# Side-chain replacements in a minibinder against an Actinomycetes cupin

The surface covered by the binder was a patch of strands and loops on a cupin domain-containing protein from Actinomycetes. It included a loop rich in proline and glycine and a neighbouring hydrophobic pocket with histidines close by. Every structure and every effect on binding described here was computed, not measured.

Target sequence: MGRIPGNSNHGNDRIHVVRSALMYEGKQHLQFFAGIAAETVGAHNICMHLQTIPPGGSGKAHKHNHHETAIYVIKGKVGAWYGEGLREFAEAHEGEFIYIPASMPHMPINLSQTEPAEVVLARTDPREQESTVLLPDLEEDRRAAPIPDS

Starting binder, 67 residues: MYDPNASKKEQLAAVKAHKKFAKDNKASKEFVKAVDKVEKIIKKQSKKGDVSFADLMKLLNQYFEFF

Computed backbone of the complex, before any changes:
């Protein structure tokens, strides 16, 4: 019977209020790290972050082998290609939710070329990047395919 | 999603949107420089389609986390 890592007292001894987004600066990414994670509050099983998705933004094709993702659209219109060969498409607008099962290949996009989208996401991974599996061959194929009509 | 057949005018409009986004979100100097680099490449195109707009936007997308 193993001990659970994260026997820090950050998440166990108080309610944490995270009051500001962190912009991760550097070569790797811009990200608003306003949320809940092992790195912020000592969370053991979840993360929750705000994301601002740039106009016409398109994420990498990827999946999370062991972790579910829940998304609520605060503002704007987003979508994702998903499934085998990234052949399926789903979209969600302001006020709607997206559920992405563990191990589901997906490639997220902002459906607006001129307006950012804002979402909150939660994932059953306290360290968001640990389980990400990039799918570059699927990404290349999807980016070469026609853009869906309105 | 970036249209690979987008006109030069449309490509420059997308760049302008990214500049506004960077200002509104206090984006890093590194991202701002990347946007300027993409703009410069688009402006140097001698004809439509010389450089894939989708490939140019990959230079910007690397700076973002998506769900």
């Amino acid at each position: 019977m193993g001990r659970i890592p994260g026997n820090s007292n950050h998440g166990n001894d108080r309610i944490h209020v995270v009051r500001s987004a962190l912009m991760y600066e550097g070569k790797q990414h811009l990200q608003f790290f306003a949320g809940i994670a092992a790195e912020t509050v000592g969370a053991h099983n979840i993360c929750m972050h705000l994301q601002t998705i740039p106009p016409g933004g398109s994420g990498k094709a990827h999946k999370h082998n062991h972790h579910e993702t829940a998304i609520y659209v605060i503002k704007g219109k987003v979508g994702a290609w998903y499934g085998e060969g990234l052949r399926e498409f789903a979209e969600a607008h302001e006020g709607e939710f997206i559920y992405i099962p563990a191990s589901m290949p997906h490639m997220p996009i902002n459906l607006s070329q001129t307006e950012p989208a804002e979402v909150v996401l939660a994932r059953t991974d306290p360290r968001e990047q640990e389980s990400t599996v990039l799918l570059p061959d699927l990404e290349e194929d999807r980016r070469a395919a026609p853009i869906p009509d309105s | 999603m970036y249209d690979p057949n987008a006109s030069k005018k449309e490509q420059l409009a997308a760049v302008k949107a990214h500049k506004k986004f960077a200002k509104d979100n206090k984006a890093s100097k590194e991202f701002v420089k990347a946007v300027d680099k993409v703009e410069k490449i688009i402006k140097k195109q001698s004809k439509k389609g010389d450089v894939s707009f989708a490939d140019l936007m990959k230079l910007l997308n690397q700076y973002f986390e998506f769900f």

In the starting model, the binder's first helix lay against target P54 and P55, while its C-terminal tail reached the target's strands. A script chose the replacements. Each variant was built from the best design so far, called the parent, and compared with it.

## N25Q, S28W and F64K

Together, N25Q, S28W and F64K were predicted to impair binding. Binder N25 and S28 had only grazed target T52 and L30, respectively, whereas binder F64 had rested against target L30 and P54. The variant could not be placed reliably, so its new contacts were unknown. A charged lysine would plausibly suit that nonpolar patch poorly, but the bulky tryptophan could also have been responsible.

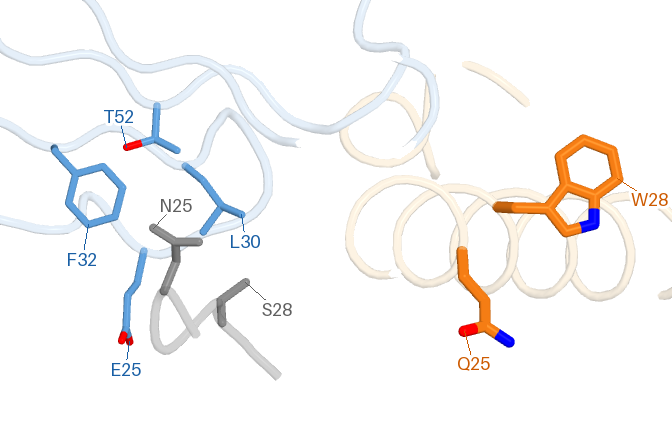
Binder S28W and N25Q near target E25, L30, F32 and T52, with the variant laid onto the earlier design's pose (old side chains gray, new ones orange, target residues blue). Only one of the repeated predictions is pictured each time, with dashes for its possible hydrogen bonds; some don't hold up in repeat predictions, and the text doesn't count them.

## E30H, F31Y and F64I

Predicted affinity fell with E30H, F31Y and F64I. In the parent, binder E30 had no lasting partner, while binder F31 and F64 both leaned on target L30, with F64 also meeting P54. No dependable pose emerged. Isoleucine kept position 64 hydrophobic, so the shape of the ring may have mattered, although the three replacements could not be separated.

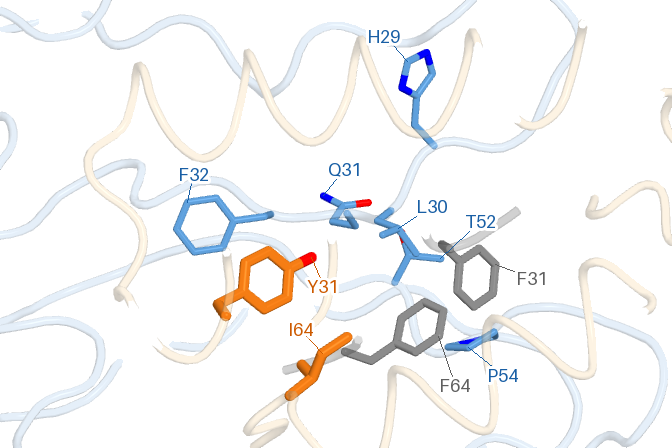
Binder F64I and F31Y beside target H29, L30, T52 and P54.

## F67E

The single replacement F67E was expected to reduce affinity. The ring of F67, the binder's last residue, had sat among target I53, I71, V78, I98, I100 and P108, and its backbone had hydrogen-bonded to target Q51, H62 and H106. With glutamate there, the binding arrangement became uncertain. Burying a carboxylate among aliphatic side chains costs it its hydration, which suggested that this pocket needed a hydrophobic occupant.

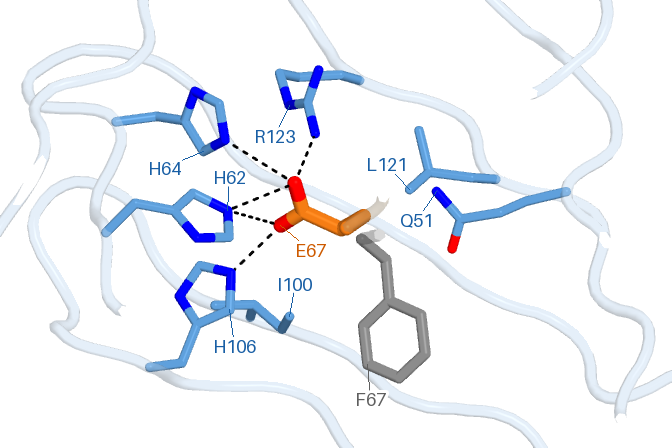
Binder F67E among target Q51, H62, H64, I100 and H106.

## F21I, E65D and F66V

The variant carrying F21I, E65D and F66V came out behind in the prediction. Binder F21 had covered target T52, P54, P55 and P116, and binder E65 had touched target H29. Binder F66 had lain along target I53, P54, G57 to G59 and P108. The variant had no trustworthy pose. Flat rings fit well against prolines and glycine backbone, and exchanging two for smaller branched side chains probably removed much of that fit.

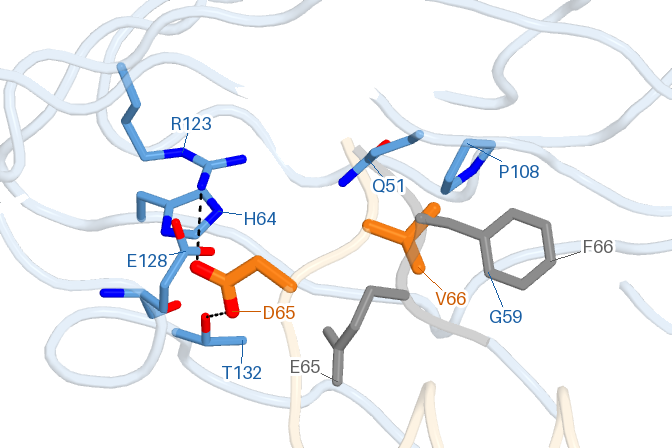
Binder F66V and E65D with target Q51, G59, H64, P108 and R123.

## K26R, F31A and F64D

Binding was predicted to weaken with K26R, F31A and F64D. Binder K26 had made no consistent contact, but the other two replacements removed both phenylalanines that had rested on target L30. The resulting complex was too uncertain to read. Alanine offered little surface and aspartate brought charge to a nonpolar spot, so either could have contributed.

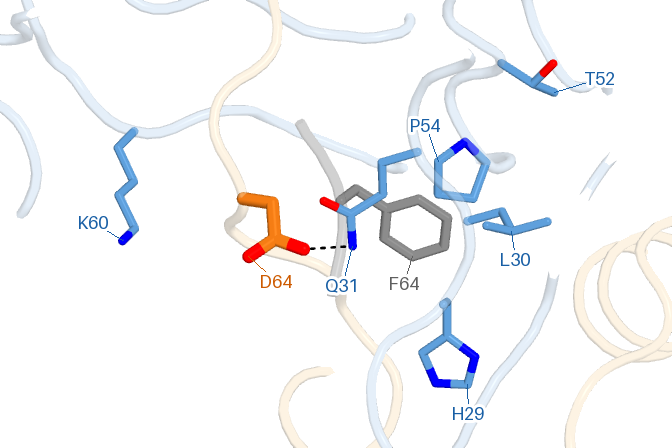
Binder F64D next to target H29, L30, T52 and P54.

## Y2N, F21V and Y63I

Combining Y2N, F21V and Y63I lowered predicted affinity. Binder Y2 had touched target G56 and hydrogen-bonded to its backbone, and binder F21 had covered the target's prolines. Binder Y63 had met target K27 and formed a backbone-to-backbone hydrogen bond with L30. No reliable placement was found. Losing three aromatic rings at once was a plausible cause, with no way to single one out.

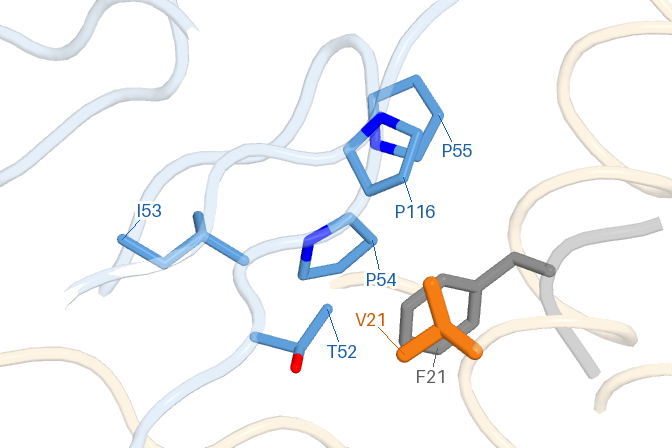
Binder F21V facing target T52, I53, P54, P55 and P116.

## H18N

H18N was predicted to improve binding. Binder H18 had hydrogen-bonded to the backbone of target P55; asparagine kept that bond and also settled against the proline itself. Elsewhere, binder M1 gained contact with target F89, and binder M57 with target G56. The compact amide may have let the first helix sit more snugly while still supplying a hydrogen-bond donor. This variant became the parent.

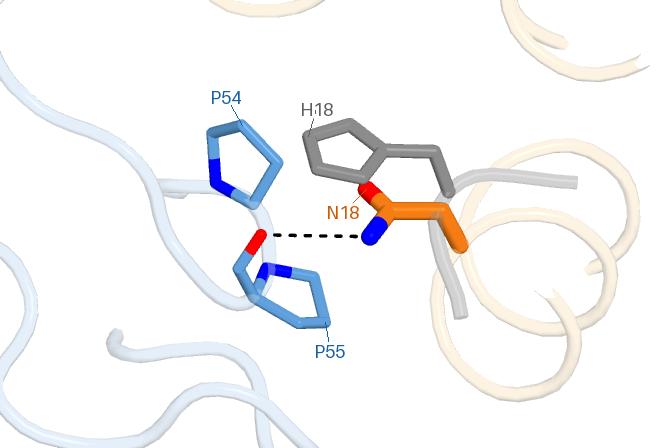
Binder H18N beside target P54 and P55.

## N18M, K26T and A27Y

With N18M, K26T and A27Y, the design fell behind its parent in the prediction. Binder K26 and A27 had lacked stable partners, whereas binder N18 had held target P55 through both packing and a hydrogen bond. The variant's pose was unresolved. Methionine cannot donate the side-chain hydrogen bond that histidine and asparagine could, a likely cost, though effects from the two loop replacements could not be excluded.

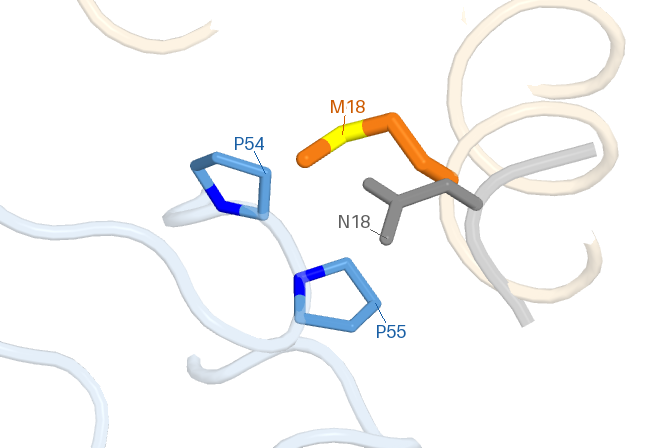
Binder N18M beside target P54 and P55.

## M1Q

M1Q left predicted affinity about the same. Binder M1 had nestled among target W81, F89, I109 and I147, while glutamine merely brushed target L111 and Q113. Binder Y2 picked up contact with target I147, and binder K58 was no longer near the similarly charged target R143. These shifts may have offset the lost methionine contacts. The parent was kept.

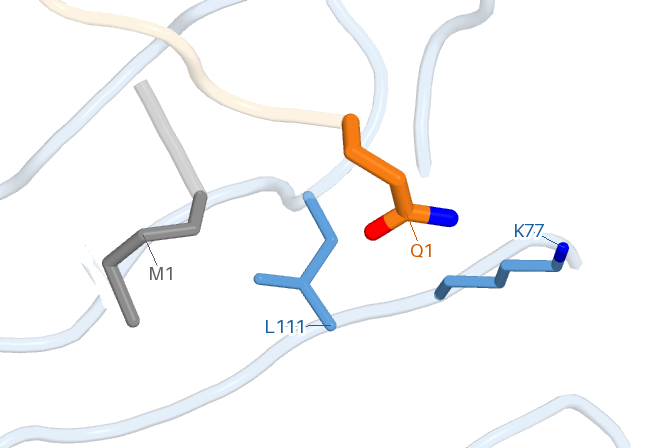
Binder M1Q near target K77 and L111, with the old binder laid onto the new pose.

## Y2N

On its own, Y2N was expected to reduce affinity. In this parent, binder Y2 had touched target Q113 and I147 only lightly, and asparagine found no regular partner. The neighbouring binder M1 also lost target W81, F89 and I147. The tyrosine therefore seemed to help position the N-terminus, a role that its own sparse contacts did not reveal.

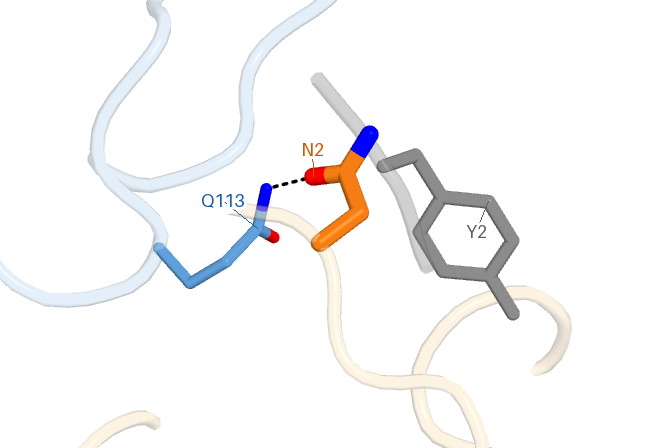
Binder Y2N near target Q113.

## F66Y

F66Y came out behind in the prediction. Tyrosine kept the phenylalanine's contacts with target I53 and P54 but gave up G57 to G59 and P108. It instead met target Q51, hydrogen-bonded to the backbone of target T52 and bonded through its own backbone to target H62. Binder N61 gained a hydrogen bond to target S58, while binder F67 lost target I100 and binder M1 lost target W81. The hydroxyl apparently drew the ring away from its seat, and the new polar bonds did not seem to repay the lost packing.

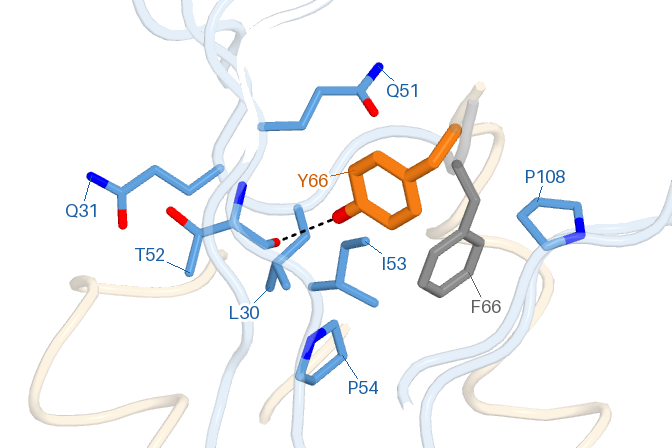
Binder F66Y among target Q51, T52, I53, P54 and P108.

## M1Q, F21W and F31Y

Predicted affinity rose sharply with M1Q, F21W and F31Y. Binder W21 retained the phenylalanine's contacts with target T52, P54, P55 and P116, dropped I53 and added a hydrogen bond to T52. Binder Y31 grazed target P54, where F31 had had no steady partner in this parent. Binder Q1 left the methionine's hydrophobic site and only skimmed target L111, Q113 and I147. Meanwhile, binder Y2 settled against target L111 and I147 and formed a backbone-to-backbone hydrogen bond with L111.

Tryptophan offered an attractive explanation, since it combines a broad face for prolines with a ring NH for hydrogen bonding. M1Q alone had been neutral, but neither F21W nor F31Y was tested singly, so the gain belonged to the set. All three were carried forward in the new parent.

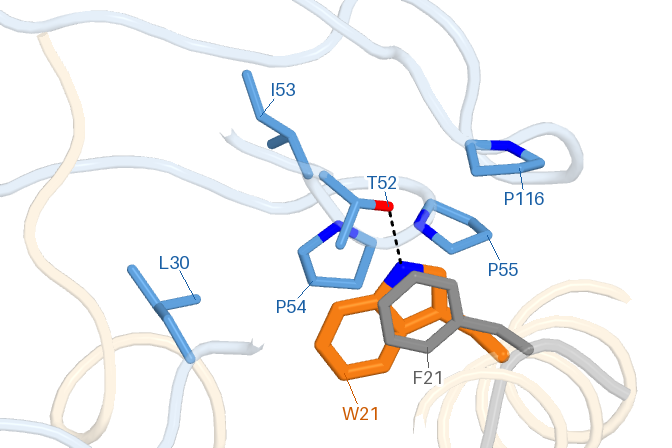
Binder F21W against target T52, I53, P54, P55 and P116.

## K26N, K58Y and E65Y

K26N, K58Y and E65Y made little difference to predicted binding. Binder position 26 lost a faint contact with target L22. Binder Y58 still lay against target R143, shedding both the lysine's proximity to that positive charge and its salt bridge with target E140. Binder Y65 removed a negative charge near target E130, touched target Q129 and hydrogen-bonded through its backbone to target Q51. Gains and losses may have cancelled, and the parent stayed in place.

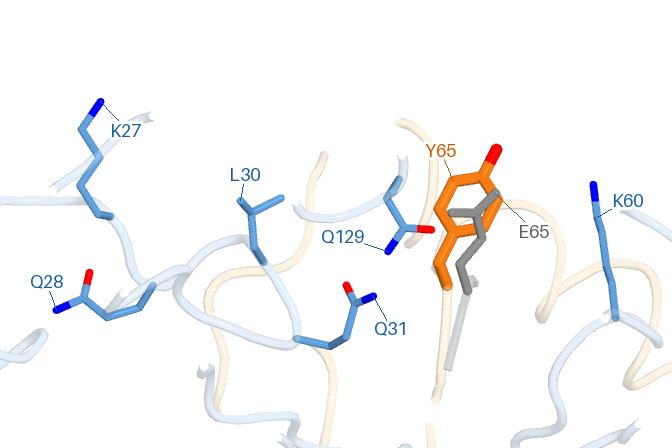
Binder E65Y with target K27, Q28, L30, K60 and Q129.

## D3N

The prediction for D3N was essentially level with the parent. Both aspartate and asparagine hydrogen-bonded to target Q113 through the binder's backbone, which probably explained why the side-chain charge mattered little. Binder W21 gained target Q31, and binder F64 lost target L30. The replacement was not retained.

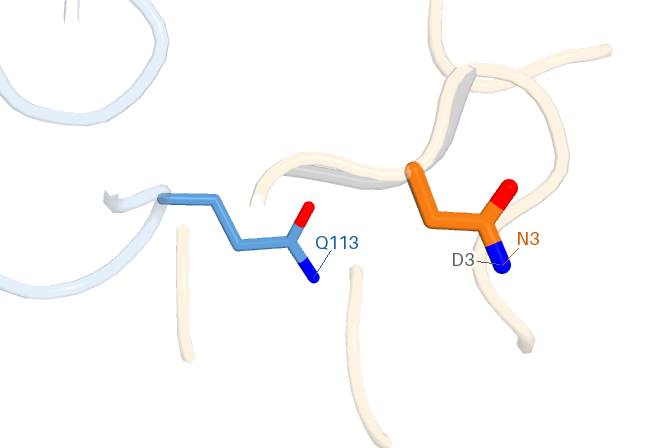
Binder D3N beside target Q113.

## Q1T, Y2Q and F53L

Q1T, Y2Q and F53L were predicted to impair binding severely. Binder Y2 had lain against target G56, I109, L111 and I147 and paired with the backbone of L111; glutamine only grazed target Q113. Binder T1 had no consistent contact, while binder L53 met target Q113 as phenylalanine had. Binder D3 lost its hydrogen bond to Q113, and binder P4 lost target A144 and P146. The N-terminus had largely let go. Loss of the tyrosine was the likeliest cause, in line with Y2N, but was not isolated here.

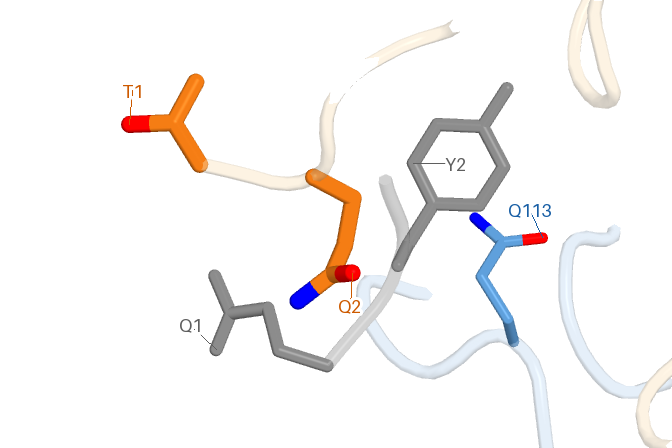
Binder Y2Q and Q1T near target Q113, with the old binder laid onto the new pose.

## W21Q, F53T and F64Q

A large drop in predicted affinity followed W21Q, F53T and F64Q. Binder W21 had covered target T52, P54, P55 and P116, binder F53 had met target Q113, and binder F64 had rested on target L30 and P54. The variant could not be positioned with any certainty. Glutamine can donate a hydrogen bond as tryptophan does, but three smaller polar side chains probably could not replace the nonpolar surface of three rings.

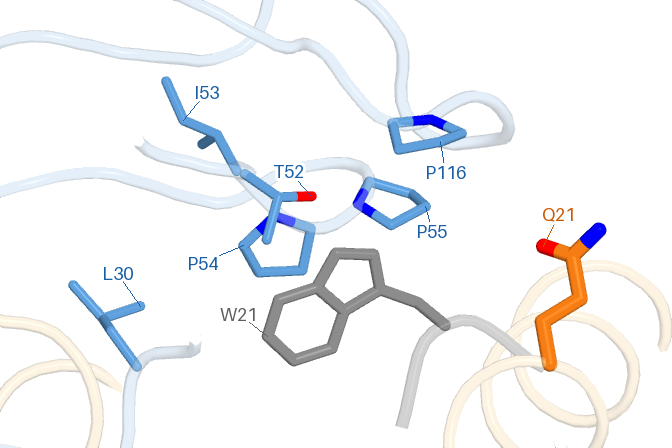
Binder W21Q near target T52, P54, P55 and P116, with the variant laid onto the earlier design's pose.

## N61R

N61R came out far behind in the prediction. Binder N61 had fitted against target G57 and S58 and hydrogen-bonded to the S58 backbone. Arginine still touched S58 and formed a salt bridge with target E139, but lost both G57 and the hydrogen bond. Contacts also disappeared between binder N18 and target P55, binder A54 and target R143, and binder F64 and target L30, although binder W21 gained target Q31. The long side chain apparently disturbed the fit around the loop by more than an ion pair could repay.

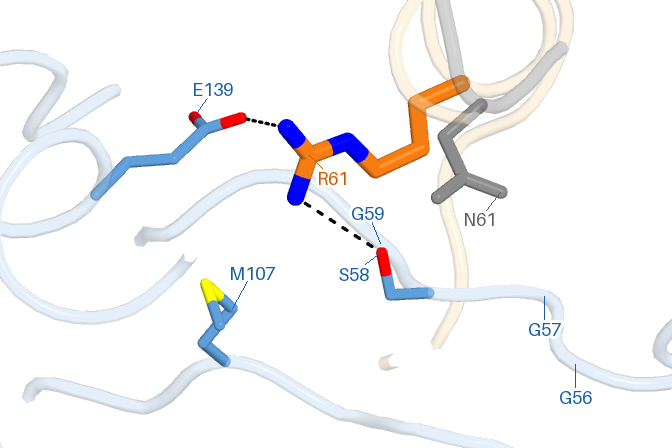
Binder N61R with target G56, G57, S58, G59 and E139.

## The resulting design

The best design carried M1Q, H18N, F21W and F31Y. It was predicted to bind far better than the starting binder, and its interface was modelled with confidence.

Final sequence: QYDPNASKKEQLAAVKANKKWAKDNKASKEYVKAVDKVEKIIKKQSKKGDVSFADLMKLLNQYFEFF

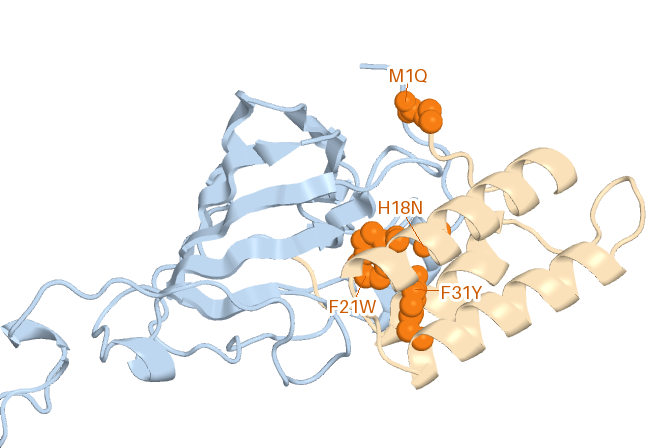
The whole final complex, with the target pale blue, the binder pale orange and the side chains that differ from the start as orange spheres.

## What this target wants from a binder

The predictions favored hydrophobic rings on the target's nonpolar surfaces: binder F67 in the pocket around target I53, I71, V78 and I98, and binder F66 along target G57 to G59 and P108. Binder position 21 appeared to need a broad aromatic face over target P54, P55 and P116, with tryptophan also bonding to target T52. Tyrosine was favored at binder position 2, near target I109, L111 and I147. Every variant that replaced binder F64 fell behind, though always with other replacements present.

At the exposed backbone of the target's loop, the predictions favored short polar side chains, with binder N18 bonding to target P55 and binder N61 to target S58. Binder positions 1 and 3 tolerated amides, and positions 26, 58 and 65 tolerated a joint change.

The predictions argued against a negative side chain at binder position 67, a hydroxyl on the ring at 66, arginine at 61 and removing several interface rings at once. New hydrogen bonds or salt bridges did not raise predicted affinity at positions 66 and 61, where they came at the expense of close packing.